Minibinder mutations against the RelE toxin

Target, the addiction module toxin RelE from Acidobacteriota: MSAVISYTSVYEKRVGKILRHEEQEAMELHVADNPERHPLVPGTGGVRKARWGRRGKGKRAGVRVIYFYRSTADVVYFLDIYAKSEKEDLTPADKQELKELVNRLRGIQ

Starting design, a 64-residue minibinder: SIEEKLKEELKKLQELREKGVLSDEFFEELKKQLEKIAAASSKEEQEKLFDKFMKENGFSFREV

Here is the predicted structure of the unmutated complex.
């Protein structure tokens, strides 16, 4: 029984700048272990945002992991990642782009 | 070479479909885009279009 994790090029280019390799692995497995636990992002057709605290000196810098779980295929798609210090939240344009990608991943239009 | 890049990307897309990452419909859409790139009139244009394709549609995967 294995899950599939998929990555967009956007995520791949950004994640190494934000998380060390070992922490990236831990974060991805944490999400994949329970992919429906994290909050849905309204207006995206099913994208979720997980909070992750980077390893630090007693306080964690907030990281937001943007992903989609397609339960029918049991695939977790890591779509984007950002540090809260660099970006406050997803914009309406971001959400529209995510919705369009999710529709294509599901096979809707 | 651009020819090798196109062949490698098509193989990757086929694997993504087999693993369930891409729907059949999305796979066919991306395959058509690669075919249009291959049909471009020059290798310079092919490289330009391929770079754009990879920025917009690149995926990878692993099993856990």
């Amino acid at each position: 029984m294995s899950a599939v994790i998929s990555y967009t090029s956007v995520y791949e280019k950004r994640v190494g700048k934000i998380l060390r390799h070992e922490e990236q692995e831990a974060m991805e497995l944490h999400v994949a272990d329970n992919p429906e636990r994290h909050p849905l992002v309204p207006g995206t057709g099913g994208v979720r945002k997980a909070r992750w605290g980077r390893r630090g000196k007693g306080k964690r810098a907030g990281v937001r992991v943007i992903y989609f779980y397609r339960s029918t295929a049991d695939v977790v798609y890591f779509l984007d990642i950002y540090a809260k210090s660099e970006k406050e939240d997803l914009t309406p344009a971001d959400k529209q782009e995510l919705k369009e990608l999710v529709n294509r991943l599901r096979g809707i239009q | 070479s651009i020819e090798e890049k196109l062949k490698e990307e098509l193989k990757k897309l086929q694997e993504l479909r087999e693993k369930g990452v891409l729907s059949d419909e999305f796979f066919e859409e991306l395959k058509k885009q690669l075919e249009k790139i291959a049909a471009a009139s020059s290798k310079e244009e092919q490289e330009k279009l391929f770079d754009k394709f990879m920025k917009e549609n690149g995926f990878s995967f692993r099993e856990v």

The site centred on the target's first strand, A3 to Y7, which paired with the binder's C-terminal strand. Beside it, binder R62 reached the target's helical E25 and E28. A binder loop carrying G20 and V21 met target S6, R70 and Y77, and the binder's second helix lay against target R104 and L105. All structures and binding effects described here, however plausible, are computed predictions and were not measured.

Candidate 1. Mutating S to G at position 60 was expected to make binding weaker. In the binder's strand, S60 had hydrogen bonded to target S6 and Y7 through its backbone and to E12 through its side chain. The mutant could not be placed confidently on the target. Glycine has no hydroxyl to offer E12, and its flexibility may also have loosened the strand pairing.

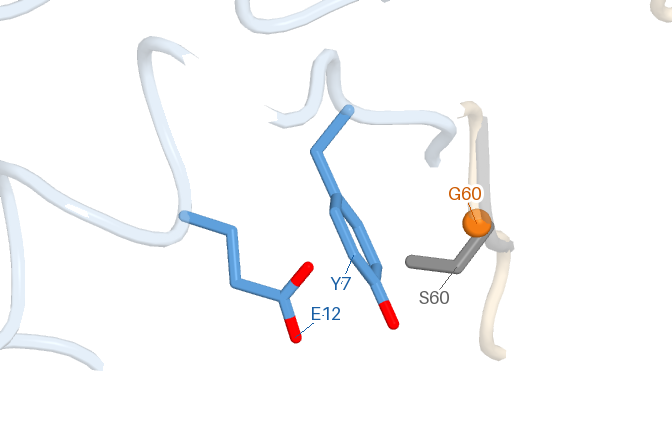
S to G at binder position 60 near target Y7 and E12, with the old side chain gray, the new one orange and target residues blue. Dashes in these pictures mark polar contacts in a single prediction; the text goes by what most predictions agree on, which may be fewer bonds.

Candidate 2. In the computational screen, V to A at position 21 was predicted to weaken binding greatly. This loop valine had packed on target S6 while its backbone hydrogen bonded to Y77. No reliable complex emerged with alanine. The backbone bond remained chemically possible, so the likelier cause was the loss of two methyl groups that helped seat the loop.

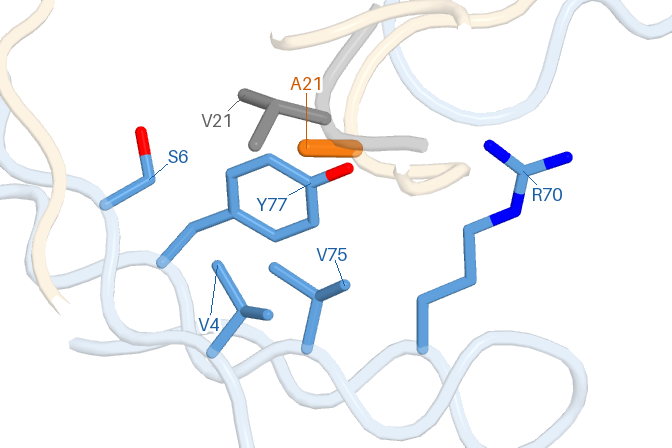
V to A at binder position 21, with target V4, S6, R70, V75 and Y77.

Candidate 3. The variant with N to T at position 57 was set against the working design, and its predicted binding was inferior. N57, in the loop leading to the binder's strand, had only grazed target R104, and the threonine variant's placement was uncertain. So light a contact explained little, though a residue branched close to the backbone may have suited the loop's shape poorly.

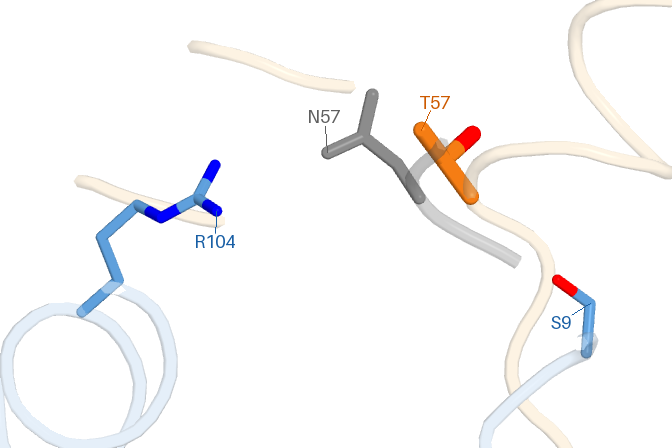
N to T at binder position 57, with target S9 and R104.

Candidate 4. With F to K at position 26, modelled binding strength seemed far lower than for the working design. F26 had projected from the binder's second helix onto target R104 and L105. Lysine gave no dependable binding arrangement. It probably failed to replace the ring's broad nonpolar surface, and it would have brought a positive charge close to the target's arginine.

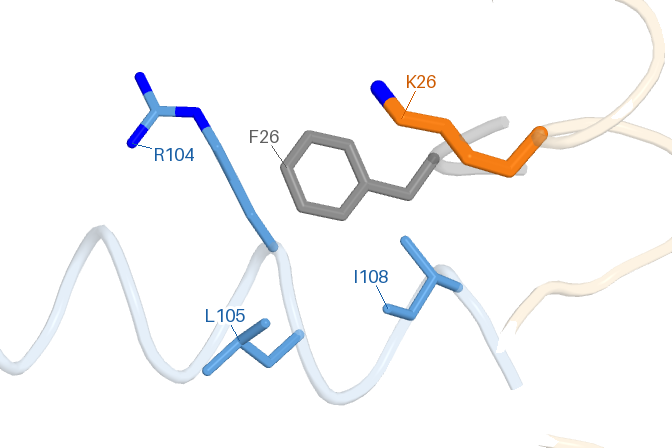
F to K at binder position 26, with target R104, L105 and I108.

Candidate 5. Introducing F to Y at position 61 was expected to make binding tighter. Both rings packed from the binder's strand onto target V4 and S6, so the contacts did not explain the gain. Tyrosine kept the flat aromatic face and added a hydroxyl, which may have suited a partly exposed position, but no new hydrogen bond to the target appeared. Y61 entered the working design.

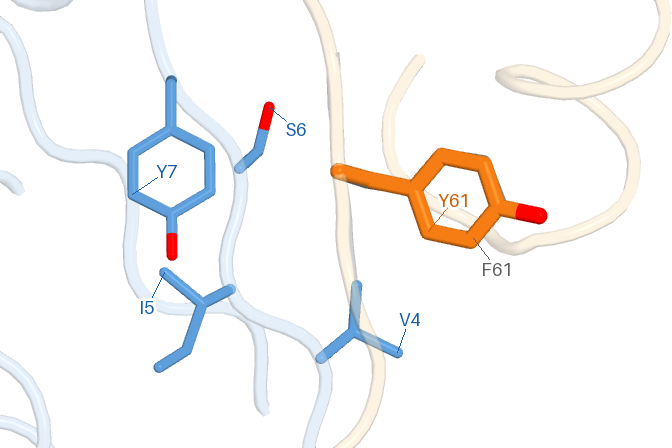
F to Y at binder position 61, with target V4, I5, S6 and Y7.

Candidate 6. Together, Y to W at position 61 and R to V at position 62 were predicted to weaken binding sharply. Y61 had rested on target V4 and S6. R62 had paired its backbone with target I5, packed on I5 and Y7, hydrogen bonded to Y7 and formed salt bridges with E25 and E28. The double mutant could not be positioned with confidence. Valine cannot make those polar side-chain contacts, and tryptophan may have been too bulky, but their effects could not be separated.

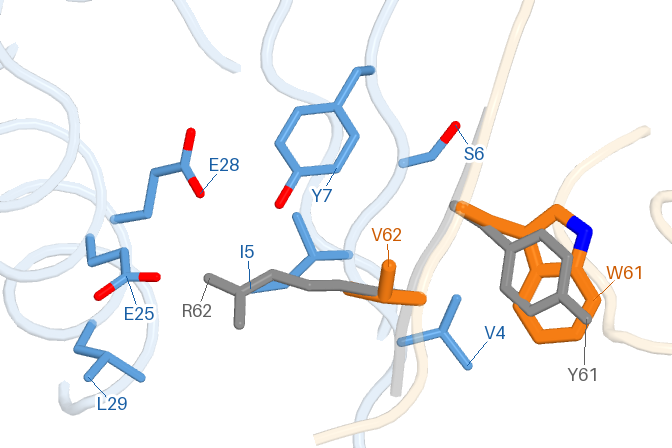
Y to W at binder position 61 and R to V at position 62, with target V4, I5, S6, Y7, E25, E28 and L29.

Candidate 7. Compared with the working design, the variant with Y to E at position 61 was far inferior in computed binding. The ring that had covered target V4 and S6 was gone, and no trustworthy complex was obtained. A carboxylate prefers water or a polar partner and was probably a poor cover for the target's valine.

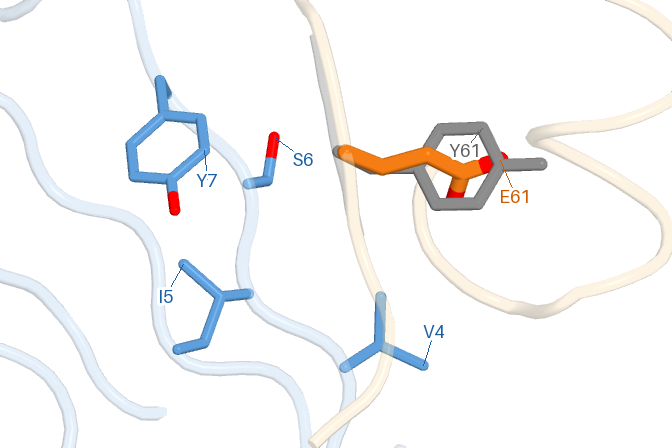
Y to E at binder position 61, with target V4, I5, S6 and Y7.

Candidate 8. Predicted binding strength with G to N at position 58 was far higher than for the working design. G58 had formed a backbone-to-backbone hydrogen bond with target S9. N58 still bonded to S9 through its own backbone, though no longer to the target's backbone, and binder K55 lost its bond to S9. These changes did not account for so large a gain. Asparagine tolerates many of the turn shapes that glycine adopts while being less flexible, so it may have steadied the loop before the strand. N58 was carried forward.

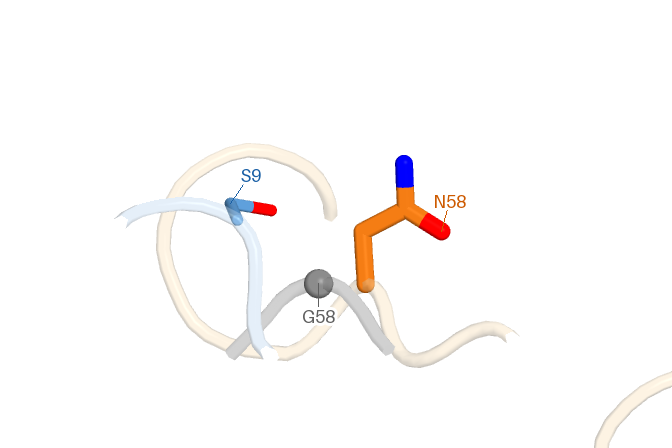
G to N at binder position 58, with target S9.

Candidate 9. Changing F to S at position 26 was expected to loosen binding. Serine hydrogen bonded to the backbone of target R104 but gave up the ring's packing on R104 and L105. Target R104 also lost its salt bridge with binder E29 and a hydrogen bond that binder N57 made in the working design. Taken with the lysine result, this suggested that nonpolar bulk mattered here, perhaps partly by holding R104 in place for its other partners.

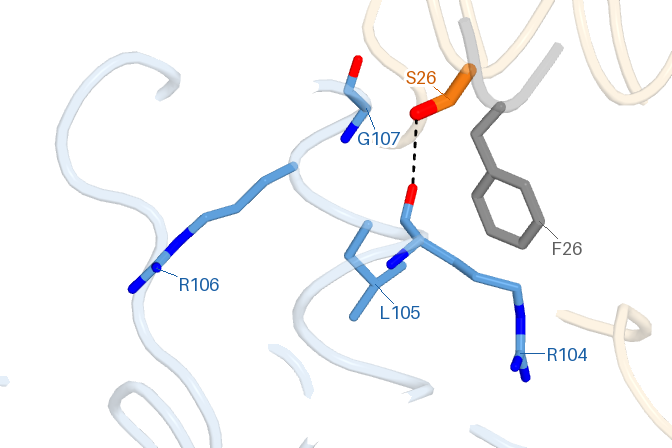
F to S at binder position 26, with target R104, L105, R106 and G107.

Candidate 10. In the screen, R to I at position 62 was predicted to weaken binding. Isoleucine kept the backbone pairing with target I5 and the packing on I5 and Y7, but lost the hydrogen bond to Y7 and the salt bridges with target E25 and E28. Elsewhere, binder V21 gained a backbone bond to target R70, while binder N58 lost its bond to target S9 and binder V64 its packing on target L29. Isoleucine apparently replaced arginine's nonpolar stem but could not stand in for its charged tip.

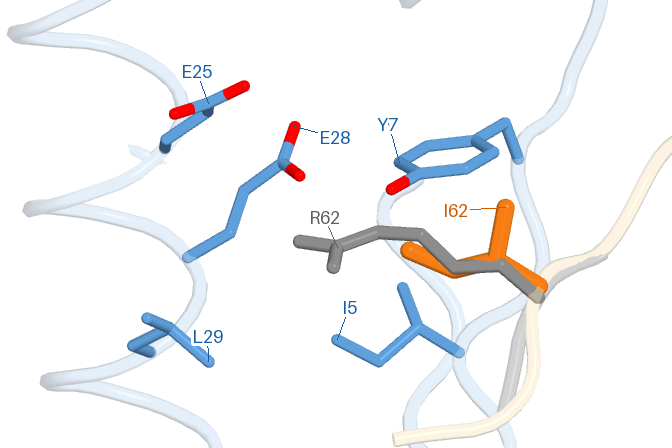
R to I at binder position 62, with target I5, Y7, E25, E28 and L29.

Candidate 11. The variant with Y to I at position 61 was weighed against the working design, and its modelled binding was much poorer. Where tyrosine had packed on target V4 and S6, isoleucine left the complex poorly defined. Since isoleucine is hydrophobic and generally comfortable in strands, those properties alone seemed insufficient. The flat ring shared by phenylalanine and tyrosine was probably what fitted this surface.

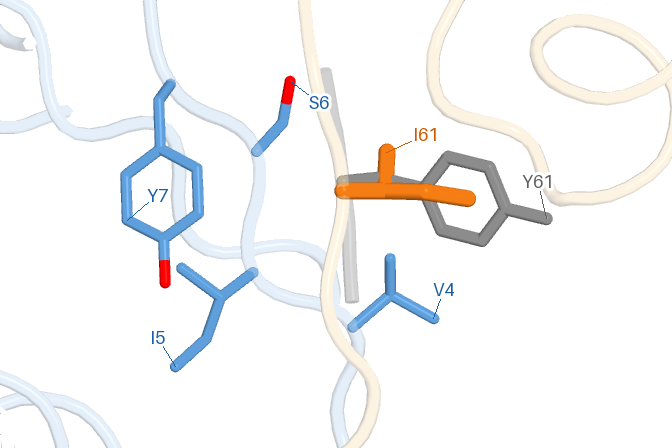
Y to I at binder position 61, with target V4, I5, S6 and Y7.

Candidate 12. With R to W at position 62, computed binding strength seemed far below that of the working design. Tryptophan retained the backbone pairing and packing with target I5, but lost both the packing and the hydrogen bond with Y7, along with the salt bridges to target E25 and E28. The rigid, uncharged ring could not satisfy the acidic pair. Its failure to pack on Y7 may explain why the penalty was greater than for isoleucine.

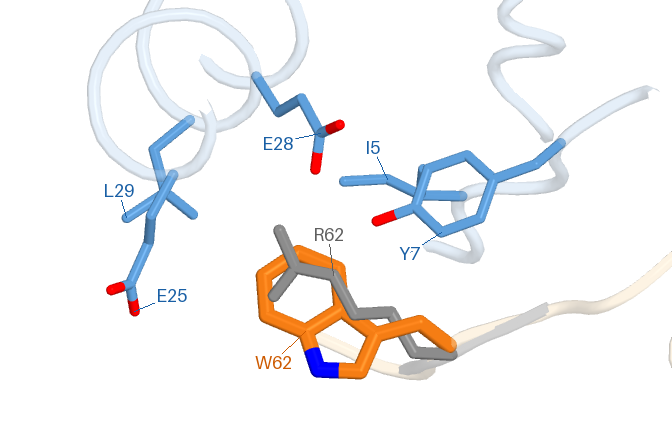
R to W at binder position 62, with target I5, Y7, E25, E28 and L29.

Candidate 13. Putting S to R at position 60 into the binder was expected to make binding much weaker. Arginine kept the backbone bonds to target S6 and Y7, and replaced serine's hydrogen bond to E12 with packing and a salt bridge. However, binder R62 lost its salt bridge with target E25, and binder N57 its hydrogen bond to target R104. The long, charged side chain may have disturbed its surroundings. With glycine also unfavorable, a small polar residue seemed the best fit.

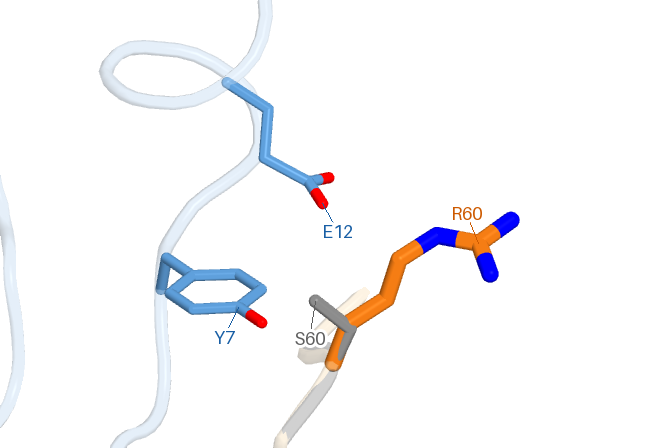
S to R at binder position 60, with target Y7 and E12.

Candidate 14. The pairing of N to D at position 57 with R to K at position 62 was predicted to weaken binding. D57 turned a hydrogen bond with target R104 into a salt bridge. K62 kept the backbone pairing, the packing on target I5 and Y7 and the salt bridge to E28, but no longer bonded to target Y7 or E25. Lysine's single amino group may have been unable to span as many partners as arginine's guanidinium, although neither mutation was tested alone.

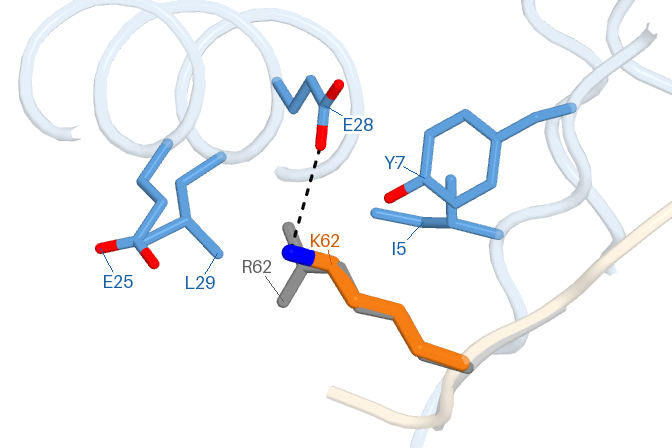
R to K at binder position 62, with target I5, Y7, E25, E28 and L29.

Candidate 15. The variant with S to T at position 23 and E to I at position 56 was set against the working design, and its predicted binding was superior. S23, in the loop before the second helix, had only brushed target R70 and R104 through G107, whereas T23 packed on R106 and G107. In the third helix, E56 had made no lasting target contact, and I56 lightly touched target R104. Threonine's extra methyl offered a plausible explanation, but isoleucine could also have contributed. Both mutations joined the working design.

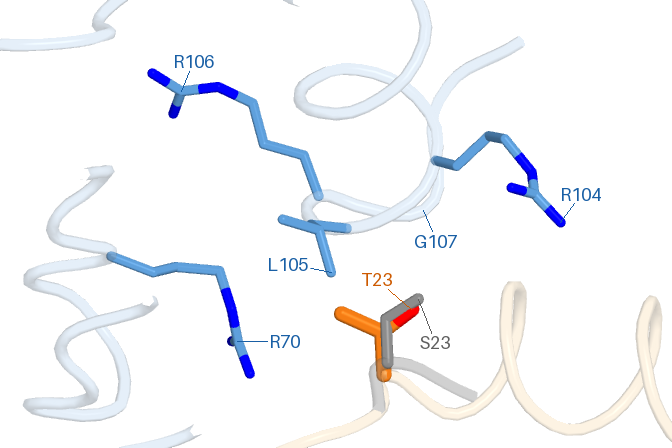
S to T at binder position 23, with target R70, R104, L105, R106 and G107.

Candidate 16. Modelled binding strength with T to L at position 23 was far lower than for the working design. Leucine still packed on target R106 but exchanged G107 for R70. Binder E25 also lost its packing on target G107, while binder N58 gained a backbone-to-backbone bond with target S9. The larger residue may have displaced the target's tail. It also lacked the hydroxyl with which serine or threonine can cap the start of a helix.

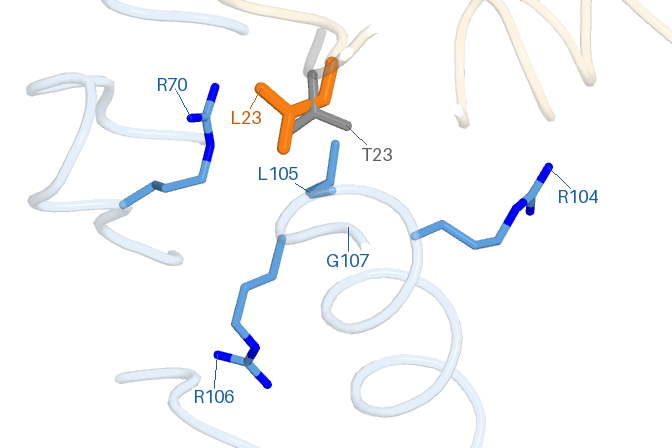
T to L at binder position 23, with target R70, R104, L105, R106 and G107.

Candidate 17. Adding E to Q at position 25 and E to F at position 63 was expected to make binding far weaker. In the binder's second helix, Q25 packed on target G107 just as the glutamate had. In the strand, F63 packed on target V4, where E63 had only skimmed S2, A3 and V4. The contacts did not explain the drop. Removing two negative charges may have reduced attraction to basic target residues, but neither mutation could be singled out.

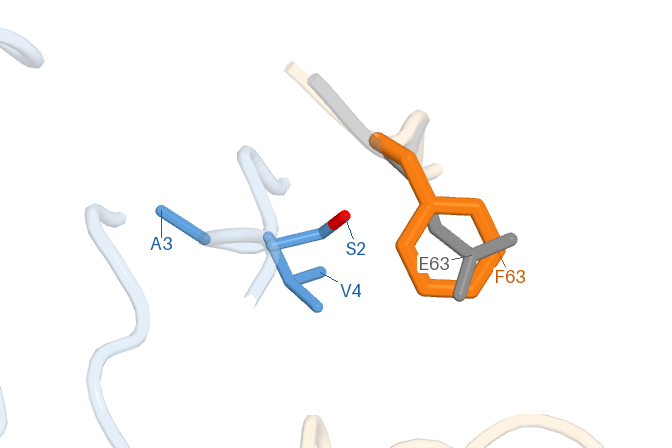
E to F at binder position 63, with target S2, A3 and V4.

Candidate 18. In the screen, L to Y at position 22 was predicted to weaken binding severely. Both residues made only marginal contact with target R70 from the binder's loop, but binder F26 lost its packing on target L105. The effect was therefore probably indirect, with the larger ring disturbing the packing that positioned the loop and second helix.

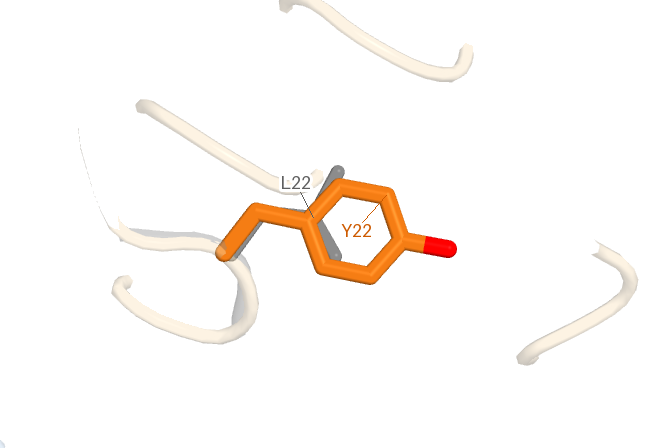
L to Y at binder position 22, with no target residue near enough to be drawn.

The best design overall was candidate 15, which carried S to T at position 23, E to I at position 56, G to N at position 58 and F to Y at position 61. Its interface was modelled with confidence, and its predicted binding was far better than that of the starting design.

Final sequence: SIEEKLKEELKKLQELREKGVLTDEFFEELKKQLEKIAAASSKEEQEKLFDKFMKINNFSYREV

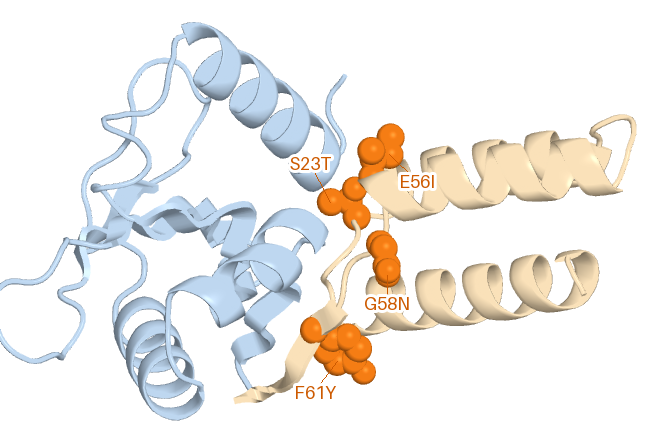
The whole final complex, with the target pale blue, the binder pale orange and side chains that differ from the start shown as orange spheres.

Against this target, the predictions favored a binder strand paired with target A3, I5 and Y7. Along it, they favored a small serine at binder position 60 for target E12, tyrosine ahead of phenylalanine at 61 over target V4 and S6, and arginine at 62 to engage target Y7, E25 and E28 together. Binder F59, on target T8 and L105, and binder V64, on target A3, I5 and L29, flanked these residues but were never varied. In the preceding loop, asparagine was preferred to glycine at 58 and to threonine at 57.

Across the rest of the interface, the predictions favored valine at binder position 21 against target S6, and phenylalanine at 26 on target R104 and L105, with binder E29 and N57 bonding to that arginine. A compact threonine at 23, introduced together with isoleucine at 56, fitted against target R106 and G107. The models argued against shrinking position 21, enlarging 22, placing leucine at 23, using glycine or arginine at 60, removing the ring at 26 or 61, and replacing arginine at 62. A new salt bridge or hydrogen bond generally did not make up for established contacts lost elsewhere.